# Substitutions in a minibinder against the Clp R domain of ClpB

The target was the Clp R domain of chaperone protein ClpB from *Rhodopseudomonas palustris*.

Target sequence: VEKYTERVRGFIQSAQSLAMREGHQQFSPLHILKVLLDDSEGLAGGLIDRAGGNSRAILKATEEALGKMPKVSGSGAGQVYLAPATARAFDAAEKAAEKAGDSFVTVERLLLALSLDKDSEAGQLLTKGGVTPQNLNAAINALRKG

Starting binder sequence: SPDEERVADAAAERVKKGEAPDEQLAFVKLILIFNPEFRRLMRRRLRDGEFREEYARLARALRRYMRRVAAR

Co-folded model of the target and the binder:
Amino acid sequence: VEKYTERVRGFIQSAQSLAMREGHQQFSPLHILKVLLDDSEGLAGGLIDRAGGNSRAILKATEEALGKMPKVSGSGAGQVYLAPATARAFDAAEKAAEKAGDSFVTVERLLLALSLDKDSEAGQLLTKGGVTPQNLNAAINALRKG
Amino acid sequence: SPDEERVADAAAERVKKGEAPDEQLAFVKLILIFNPEFRRLMRRRLRDGEFREEYARLARALRRYMRRVAAR
Repeated sequence: VEKYTERVRGFIQSAQSLAMREGHQQFSPLHILKVLLDDSEGLAGGLIDRAGGNSRAILKATEEALGKMPKVSGSGAGQVYLAPATARAFDAAEKAAEKAGDSFVTVERLLLALSLDKDSEAGQLLTKGGVTPQNLNAAINALRKG
Repeated sequence: SPDEERVADAAAERVKKGEAPDEQLAFVKLILIFNPEFRRLMRRRLRDGEFREEYARLARALRRYMRRVAAR
């Protein structure tokens, strides 16, 4: 069952590849946030900026946090685990899309889901960068009206 | 890619041994959903005829893990 738009699927694939390439044993919401903000088309960054946040500062902080994650080489390098926060983010994104009446999870709903988890590092970085679920929702609604 | 091959090798080995925890099985299932190249690599590393059974086992592990995480 394909619940995600092709754009979101590409971002998730890129985030998974990042975790594997960097030798990280946790697939974290930080990987997702990094690829969303690193996107040359700038959709997630643009939403953050419209919401009143600082997307460049958040990206820089995300890169710093990723750089501090333990890296494993040798026998353990291929053992990657789904972090609990990432599992919660997918669940939250699917629920947000359903509540909005969307047939598929979009970039904006995935980004919203990350902002909802105040206990995750990704959620904390978004908050420190000026993003709340409330102001992000307002930006999403404004964008969808055209 | 070499990184995807490394992860596929480790995943297949731990799956065959029955030692992989649910959070690793959950990650493997999510990659199989989102990454066609990884699916191809895993098919080569798991025995023919067993991939369907392992795919179902991985789906159950993901559901188990998601329920556990959501119960918090």

All structures were computed models, and all binding outcomes were predicted from them rather than measured.

## Arginine 14 to glutamine

When arginine 14 to glutamine was modeled, the complex was stabilized. In binder helix 1, Arg14 had rested against target Gln79, which the shorter, neutral Gln14 only grazed. The contacts did not explain the gain. This mutant became the parent, the design on which further substitutions were made.

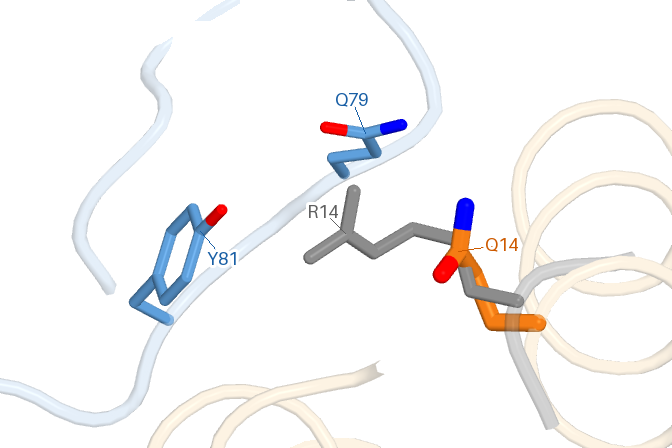
Arginine 14 (gray) to glutamine (orange), with target Gln79 and Tyr81 (blue). In every panel, a dashed line is a polar contact in that particular model; a bond that most other predictions lack is treated as absent in the text.

## Isoleucine 31 to valine

With isoleucine 31 to valine in place, predicted binding rose. The smaller side chain in helix 2 still met target Gln16 and Met20, and binder Phe27 now reached that methionine too. Trimming the residue may have let its aromatic neighbor settle closer. The substitution was kept.

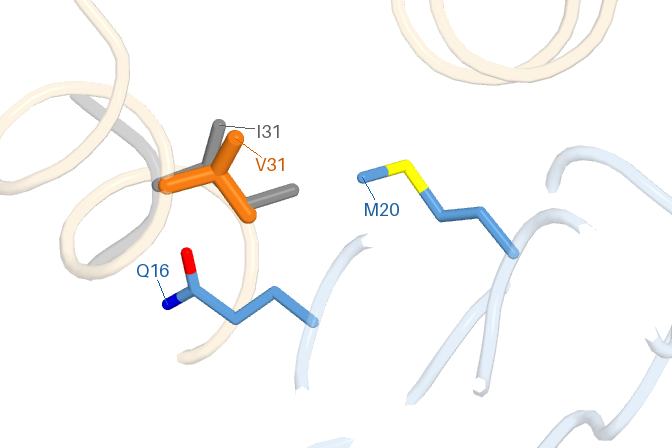
Isoleucine 31 to valine, with target Gln16 and Met20.

## Arginine 6 to phenylalanine, phenylalanine 34 to glutamate, valine 69 to methionine

These three substitutions appeared to hurt predicted binding severely. Binder Phe34, in helix 2, had lain against target Tyr4, Arg9 and Ile12, whereas Glu34 met only target Val1. Binder residue 6 left target Ala77 and Gly78, residue 69 kept its partners, and the binder shifted. Placing a carboxylate at a partly hydrophobic patch was a plausible cause, though it was not tested alone.

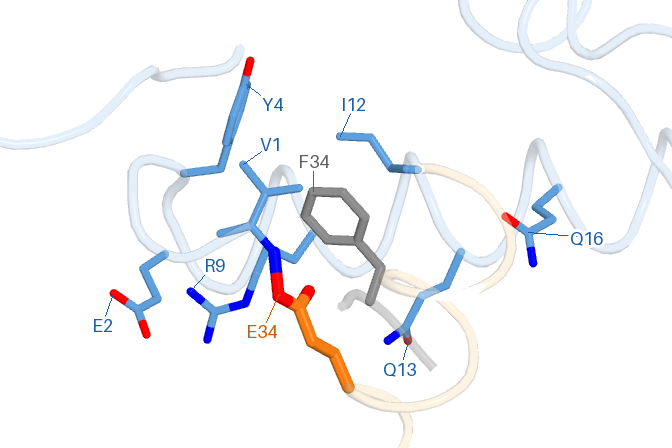
Phenylalanine 34 to glutamate, with target residues including Val1, Tyr4, Arg9 and Ile12.

## Asparagine 35 to glutamine

Asparagine 35 to glutamine was a large computed regression from the parent. Asn35, in the loop after binder helix 2, had touched target Gln13. The mutant could not be placed reliably on the target, so a poor fit of the longer amide remained conjecture.

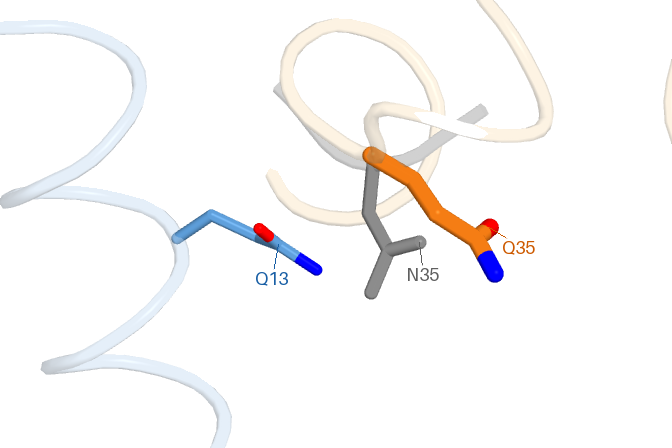
Asparagine 35 to glutamine, with target Gln13.

## Glutamate 4 to lysine

The glutamate 4 to lysine mutant was predicted to lose affinity. Binder Glu4 had leaned on target Met20, but Lys4 found no stable partner, and other helix 1 contacts with target Met20, Ala77 and Gly78 disappeared. The charge reversal may have unseated this helix, outweighing new hydrogen bonds to target Gln13 and Gln16.

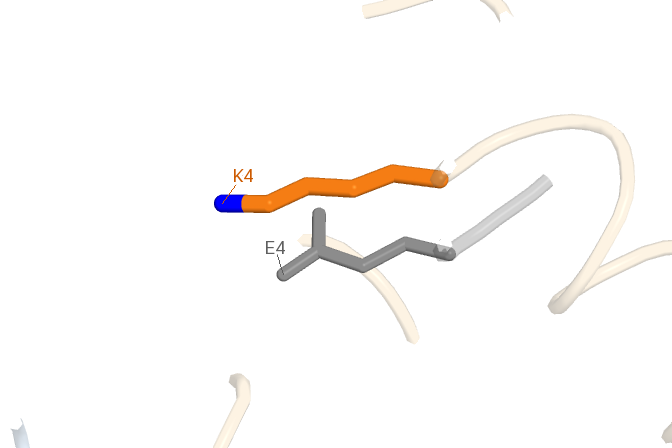
Glutamate 4 to lysine, with the parent overlaid on the new pose and no target residue near enough to draw.

## Glutamate 23 to phenylalanine

Modeling glutamate 23 to phenylalanine greatly destabilized the complex. Early in helix 2, binder Glu23 had lain against target Tyr81 and shared a main-chain hydrogen bond with target Leu82. The mutant had no dependable binding orientation. A bulky ring may have prevented the close approach that backbone pairing requires.

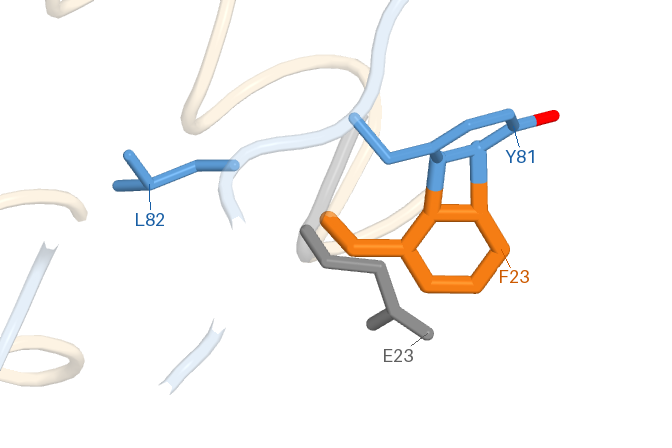
Glutamate 23 to phenylalanine, with target Tyr81 and Leu82.

## Glutamine 24 to isoleucine, phenylalanine 34 to methionine

With both substitutions in place, predicted binding fell sharply. Binder Ile24 still met target Tyr81, while Met34 kept the phenylalanine's partners and added a backbone hydrogen bond to target Gln13. Helix 1, however, lost contacts with target Met20, Arg21 and Ala77. The cost may have arisen there, but could not be assigned to either substitution.

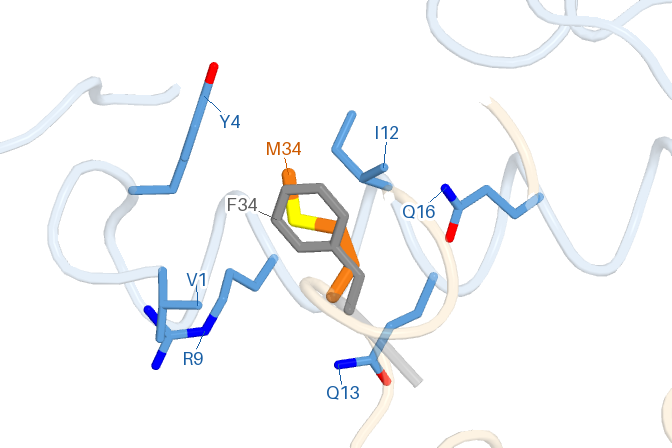
Phenylalanine 34 to methionine, with target residues including Tyr4, Arg9, Ile12 and Gln13.

## Isoleucine 33 to arginine, glutamate 54 to aspartate

This pair seemed to help binding in the model. In helix 2, binder Ile33 had touched target Val1 and made a backbone hydrogen bond to target Arg9. Arg33 instead lay along target Tyr4 and formed a salt bridge with target Glu94. Binder residue 54, in helix 4, had no stable contact in either form, making arginine the likelier, though unproven, contributor. Both were carried forward.

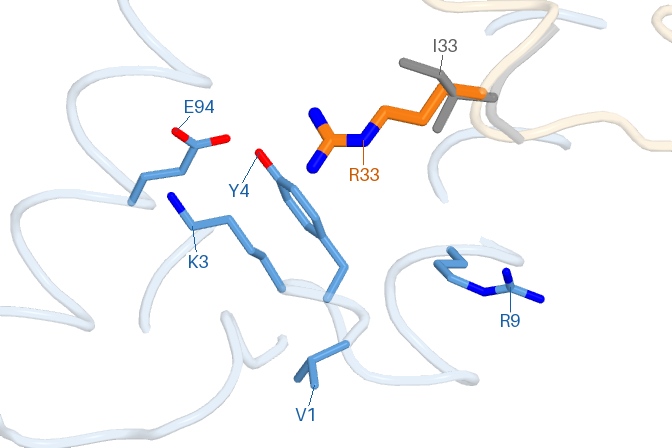
Isoleucine 33 to arginine, with target residues including Tyr4, Arg9 and Glu94.

## Arginine 57 to glutamate

Arginine 57 to glutamate was computed to fall far below the parent. Neither side chain in helix 4 steadily engaged the target, yet the binder shifted. Helix 2 gained contacts, while helix 1 lost several with target Met20 and Arg21, suggesting that the charge reversal acted indirectly.

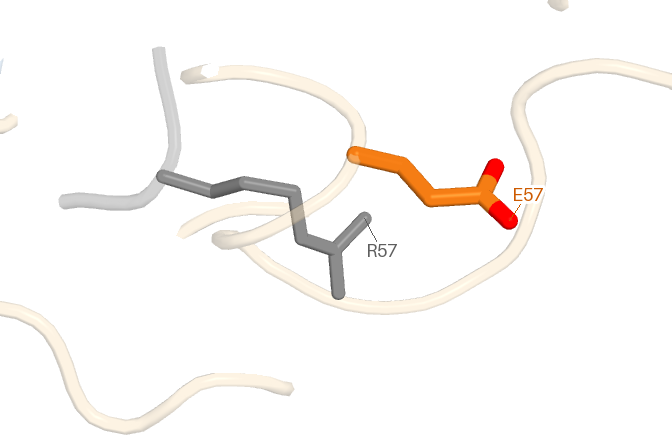
Arginine 57 to glutamate, with the parent overlaid on the new pose and no target residue near enough to draw.

## Proline 21 to serine

The proline 21 to serine mutant had lower predicted affinity. In the loop before binder helix 2, Pro21 had sat against target Tyr81, which Ser21 scarcely reached. Proline rings often stack well on aromatic side chains, and that benefit may have been lost.

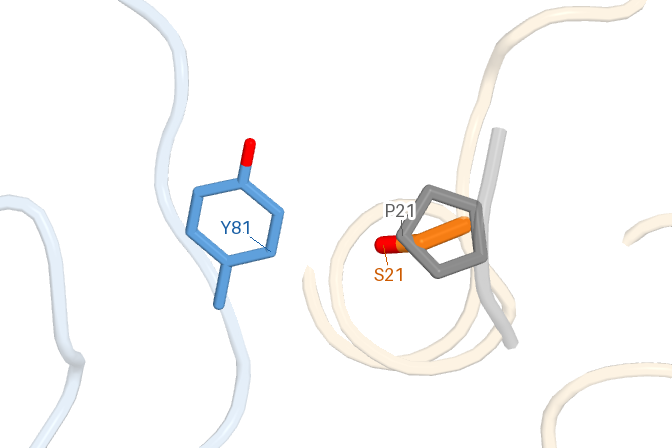
Proline 21 to serine, with target Tyr81.

## Proline 21 to serine, glutamine 24 to alanine

When these substitutions were modeled together, the complex was strongly destabilized. Binder Ser21 again only brushed target Tyr81. Ala24 kept its contact with that tyrosine and added target Gln79, but binder Val7 left target Gly78. The loss exceeded that of serine alone, suggesting that the longer Gln24 helped support this region.

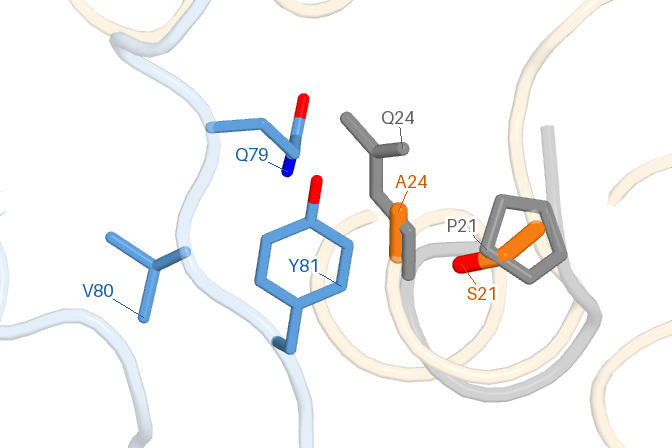
Glutamine 24 to alanine and proline 21 to serine, with target Gln79, Val80 and Tyr81.

## Proline 21 to serine, arginine 57 to glutamate

With this pair in place, predicted binding fell. Binder Ser21 largely gave up target Tyr81, Glu57 had no stable partner, and binder Gln14 gained contact with target Gln79. The loss was milder than with Glu57 alone, so the two penalties did not simply add.

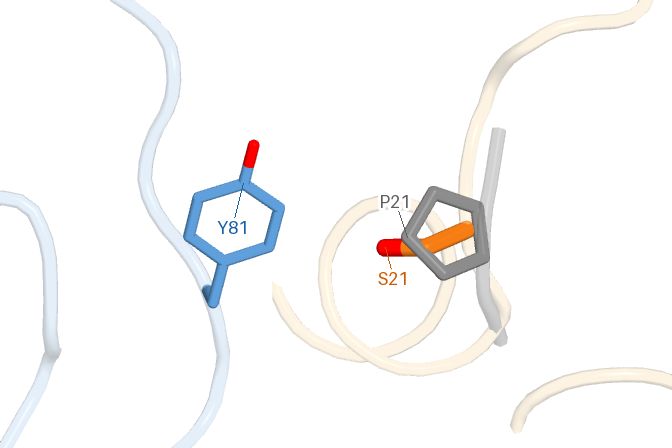
Proline 21 to serine in the double mutant, with target Tyr81.

## Lysine 29 to valine, arginine 64 to glutamate

Together, these substitutions appeared very harmful to predicted binding. Neither position, in binder helices 2 and 4 respectively, steadily touched the target before or after. Binder Asp3, Arg6 and Val31 all lost interactions with target Met20, and new contacts with target Gln13 and Gln16 apparently did not compensate. Neither substitution was tested alone.

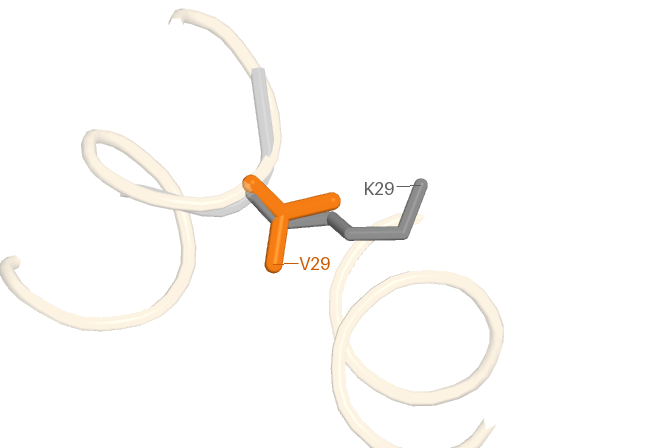
Lysine 29 to valine, with no target residue near enough to draw.

## Proline 21 to serine, lysine 29 to valine, arginine 57 to glutamate

This triple mutant was a computed improvement on the parent. Binder Ser21 only skimmed target Tyr81, and Val29 and Glu57 had no stable partners. Helix 1 gained contacts with target Met20, Gly78 and Gln79, although binder Val31 left that methionine and hydrogen bonds to the target backbone at Met20 and Leu82 were lost.

Only Val29 distinguished this mutant from the unfavorable Ser21 and Glu57 pair. It therefore helped in this background, perhaps by adjusting how the binder helices sat together, despite the poor result alongside Glu64. All three substitutions were kept.

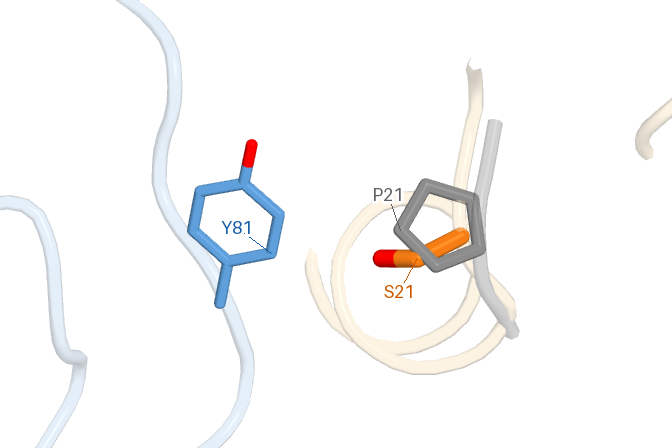
Proline 21 to serine in the triple mutant, with target Tyr81.

## Arginine 6 to threonine, valine 31 to leucine, phenylalanine 34 to histidine

This mutant was predicted to keep roughly the parent's affinity. Binder Thr6 retained target Ala77 but not Gly78, and binder Leu31 added target Met20. Binder His34 lost target Tyr4 but stayed against Arg9 and Ile12, hydrogen bonding to the arginine. Its flat ring may have partly stood in for phenylalanine. The parent was retained.

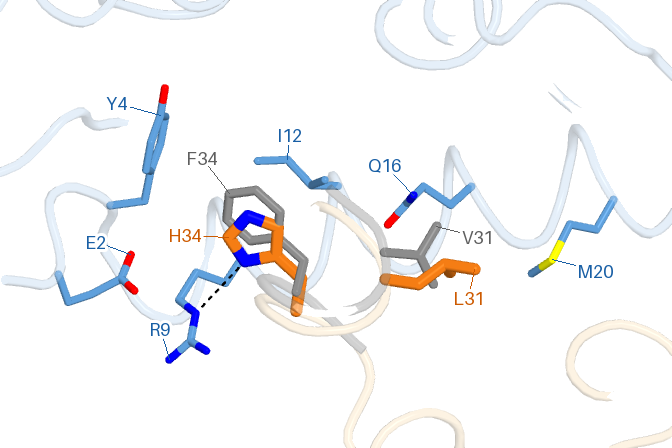
Phenylalanine 34 to histidine and valine 31 to leucine, with target residues including Arg9, Ile12, Gln16 and Met20.

## Aspartate 3 to asparagine

Aspartate 3 to asparagine left the modeled complex about as stable as before. Near the start of helix 1, binder Asn3 kept target Met20 but lost Arg21. Neither that contact nor the negative charge seemed essential, and the parent stayed unchanged.

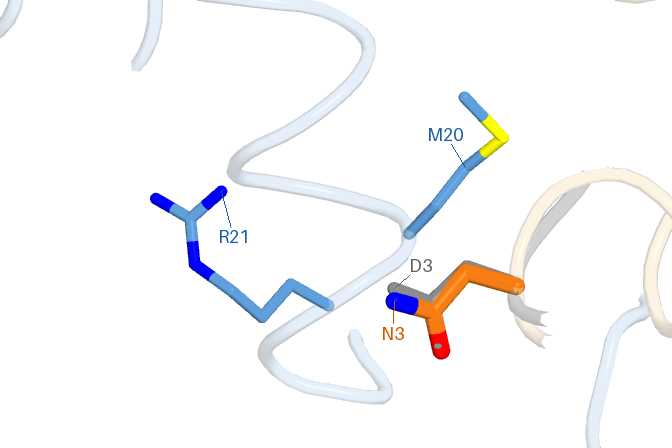
Aspartate 3 to asparagine, with target Met20 and Arg21.

## Valine 31 to serine, phenylalanine 34 to serine

With both serines in place, predicted binding dropped steeply. Each hydrogen bonded to target Gln16, but binder residue 34 lost target Tyr4, and helix 1 lost contacts with target Gln79. Small hydroxyl groups, which must shed water to bond, probably could not replace the nonpolar surface removed. Their separate effects were unresolved.

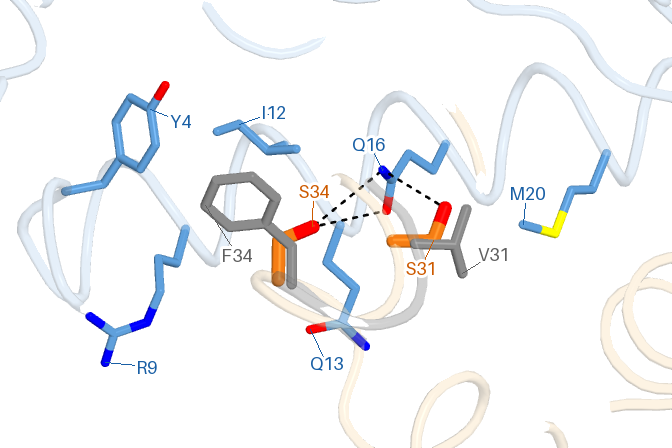
Phenylalanine 34 to serine and valine 31 to serine, with target residues including Tyr4, Arg9, Ile12 and Gln16.

## Valine 31 to leucine

Valine 31 to leucine seemed not to matter for predicted binding. Binder Leu31 kept target Gln16 and reached Met20, while contacts elsewhere with target Arg21, Gln79 and Leu82 were lost. These changes may have canceled out, and valine was retained.

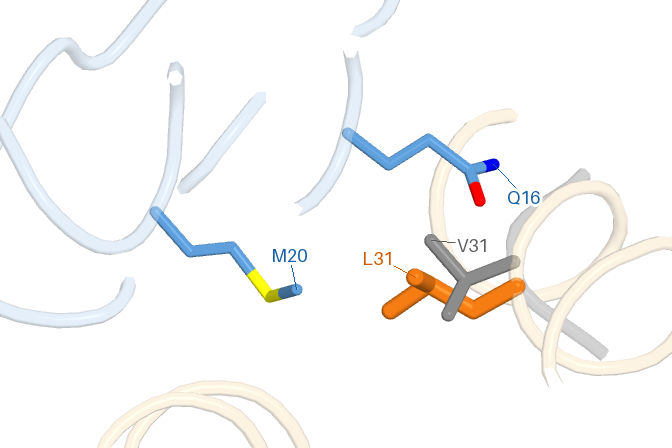
Valine 31 to leucine, with target Gln16 and Met20.

## Valine 7 to phenylalanine, phenylalanine 34 to tyrosine

This pair was a large predicted step back from the parent. Binder Phe7 added target Val80 to its contacts with Met20 and Gly78, but its helix 1 neighbors lost target Met20 and Ala77. Binder Tyr34 no longer met target Tyr4, and binder Arg63 approached the like-charged target Lys3. Extra bulk at either site may have disturbed the fit.

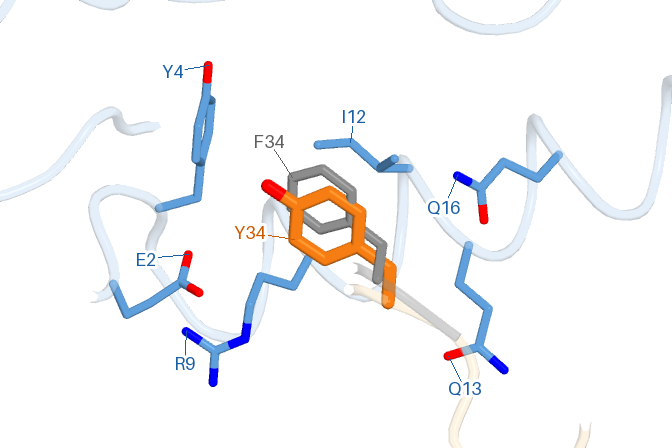
Phenylalanine 34 to tyrosine, with target residues including Tyr4, Arg9 and Ile12.

## Final design and the preferences of the target

The best design carried Gln14, Ser21, Val29, Val31, Arg33, Asp54 and Glu57. It was predicted to bind far better than the starting binder, and its interface was modeled with confidence.

Final sequence: SPDEERVADAAAEQVKKGEASDEQLAFVVLVLRFNPEFRRLMRRRLRDGEFREDYAELARALRRYMRRVAAR

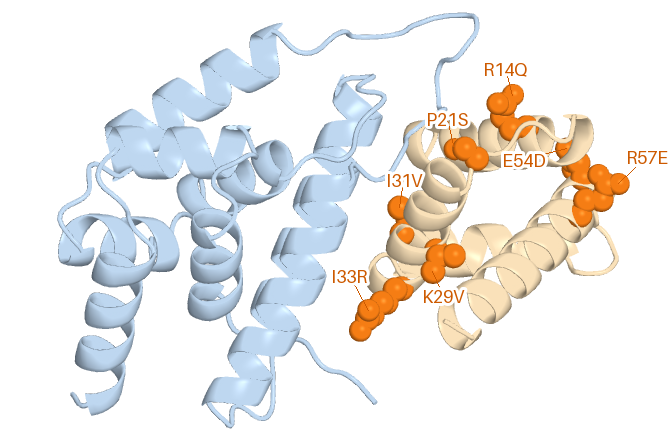
The final complex, with the target pale blue, the binder pale orange and side chains that differ from the start as orange spheres.

The predictions favored an interface centered on binder helix 2. Its aromatic Phe27, never substituted, touched target Gln16, Met20, Phe27 and Val80 through Leu82, and binder Leu30 met target Phe27 and Phe90. Binder position 31 suited valine or leucine. At position 34, phenylalanine fitted target Tyr4, Arg9 and Ile12, and histidine was tolerated in combination. Arginine was favored at position 33 together with Asp54, although in the final model it lacked the salt bridge and lay near the like-charged target Arg9.

Around this core, the models favored keeping binder Glu23 and Gln24 against target Tyr81, binder Asn35 against target Gln13, and helix 1, with its compact Val7, against target Met20 and the Ala77 to Gln79 loop. They disfavored a bulky ring at binder position 23, a longer amide at 35 and lysine at 4, as well as the combinations that put glutamate, methionine, serine or tyrosine at 34. Lost helix 1 contacts often accompanied weaker predicted binding, even when new hydrogen bonds appeared. Substitutions at the margin of the interface or outside it, at positions 21, 29 and 57, depended on one another and were favored only as a set.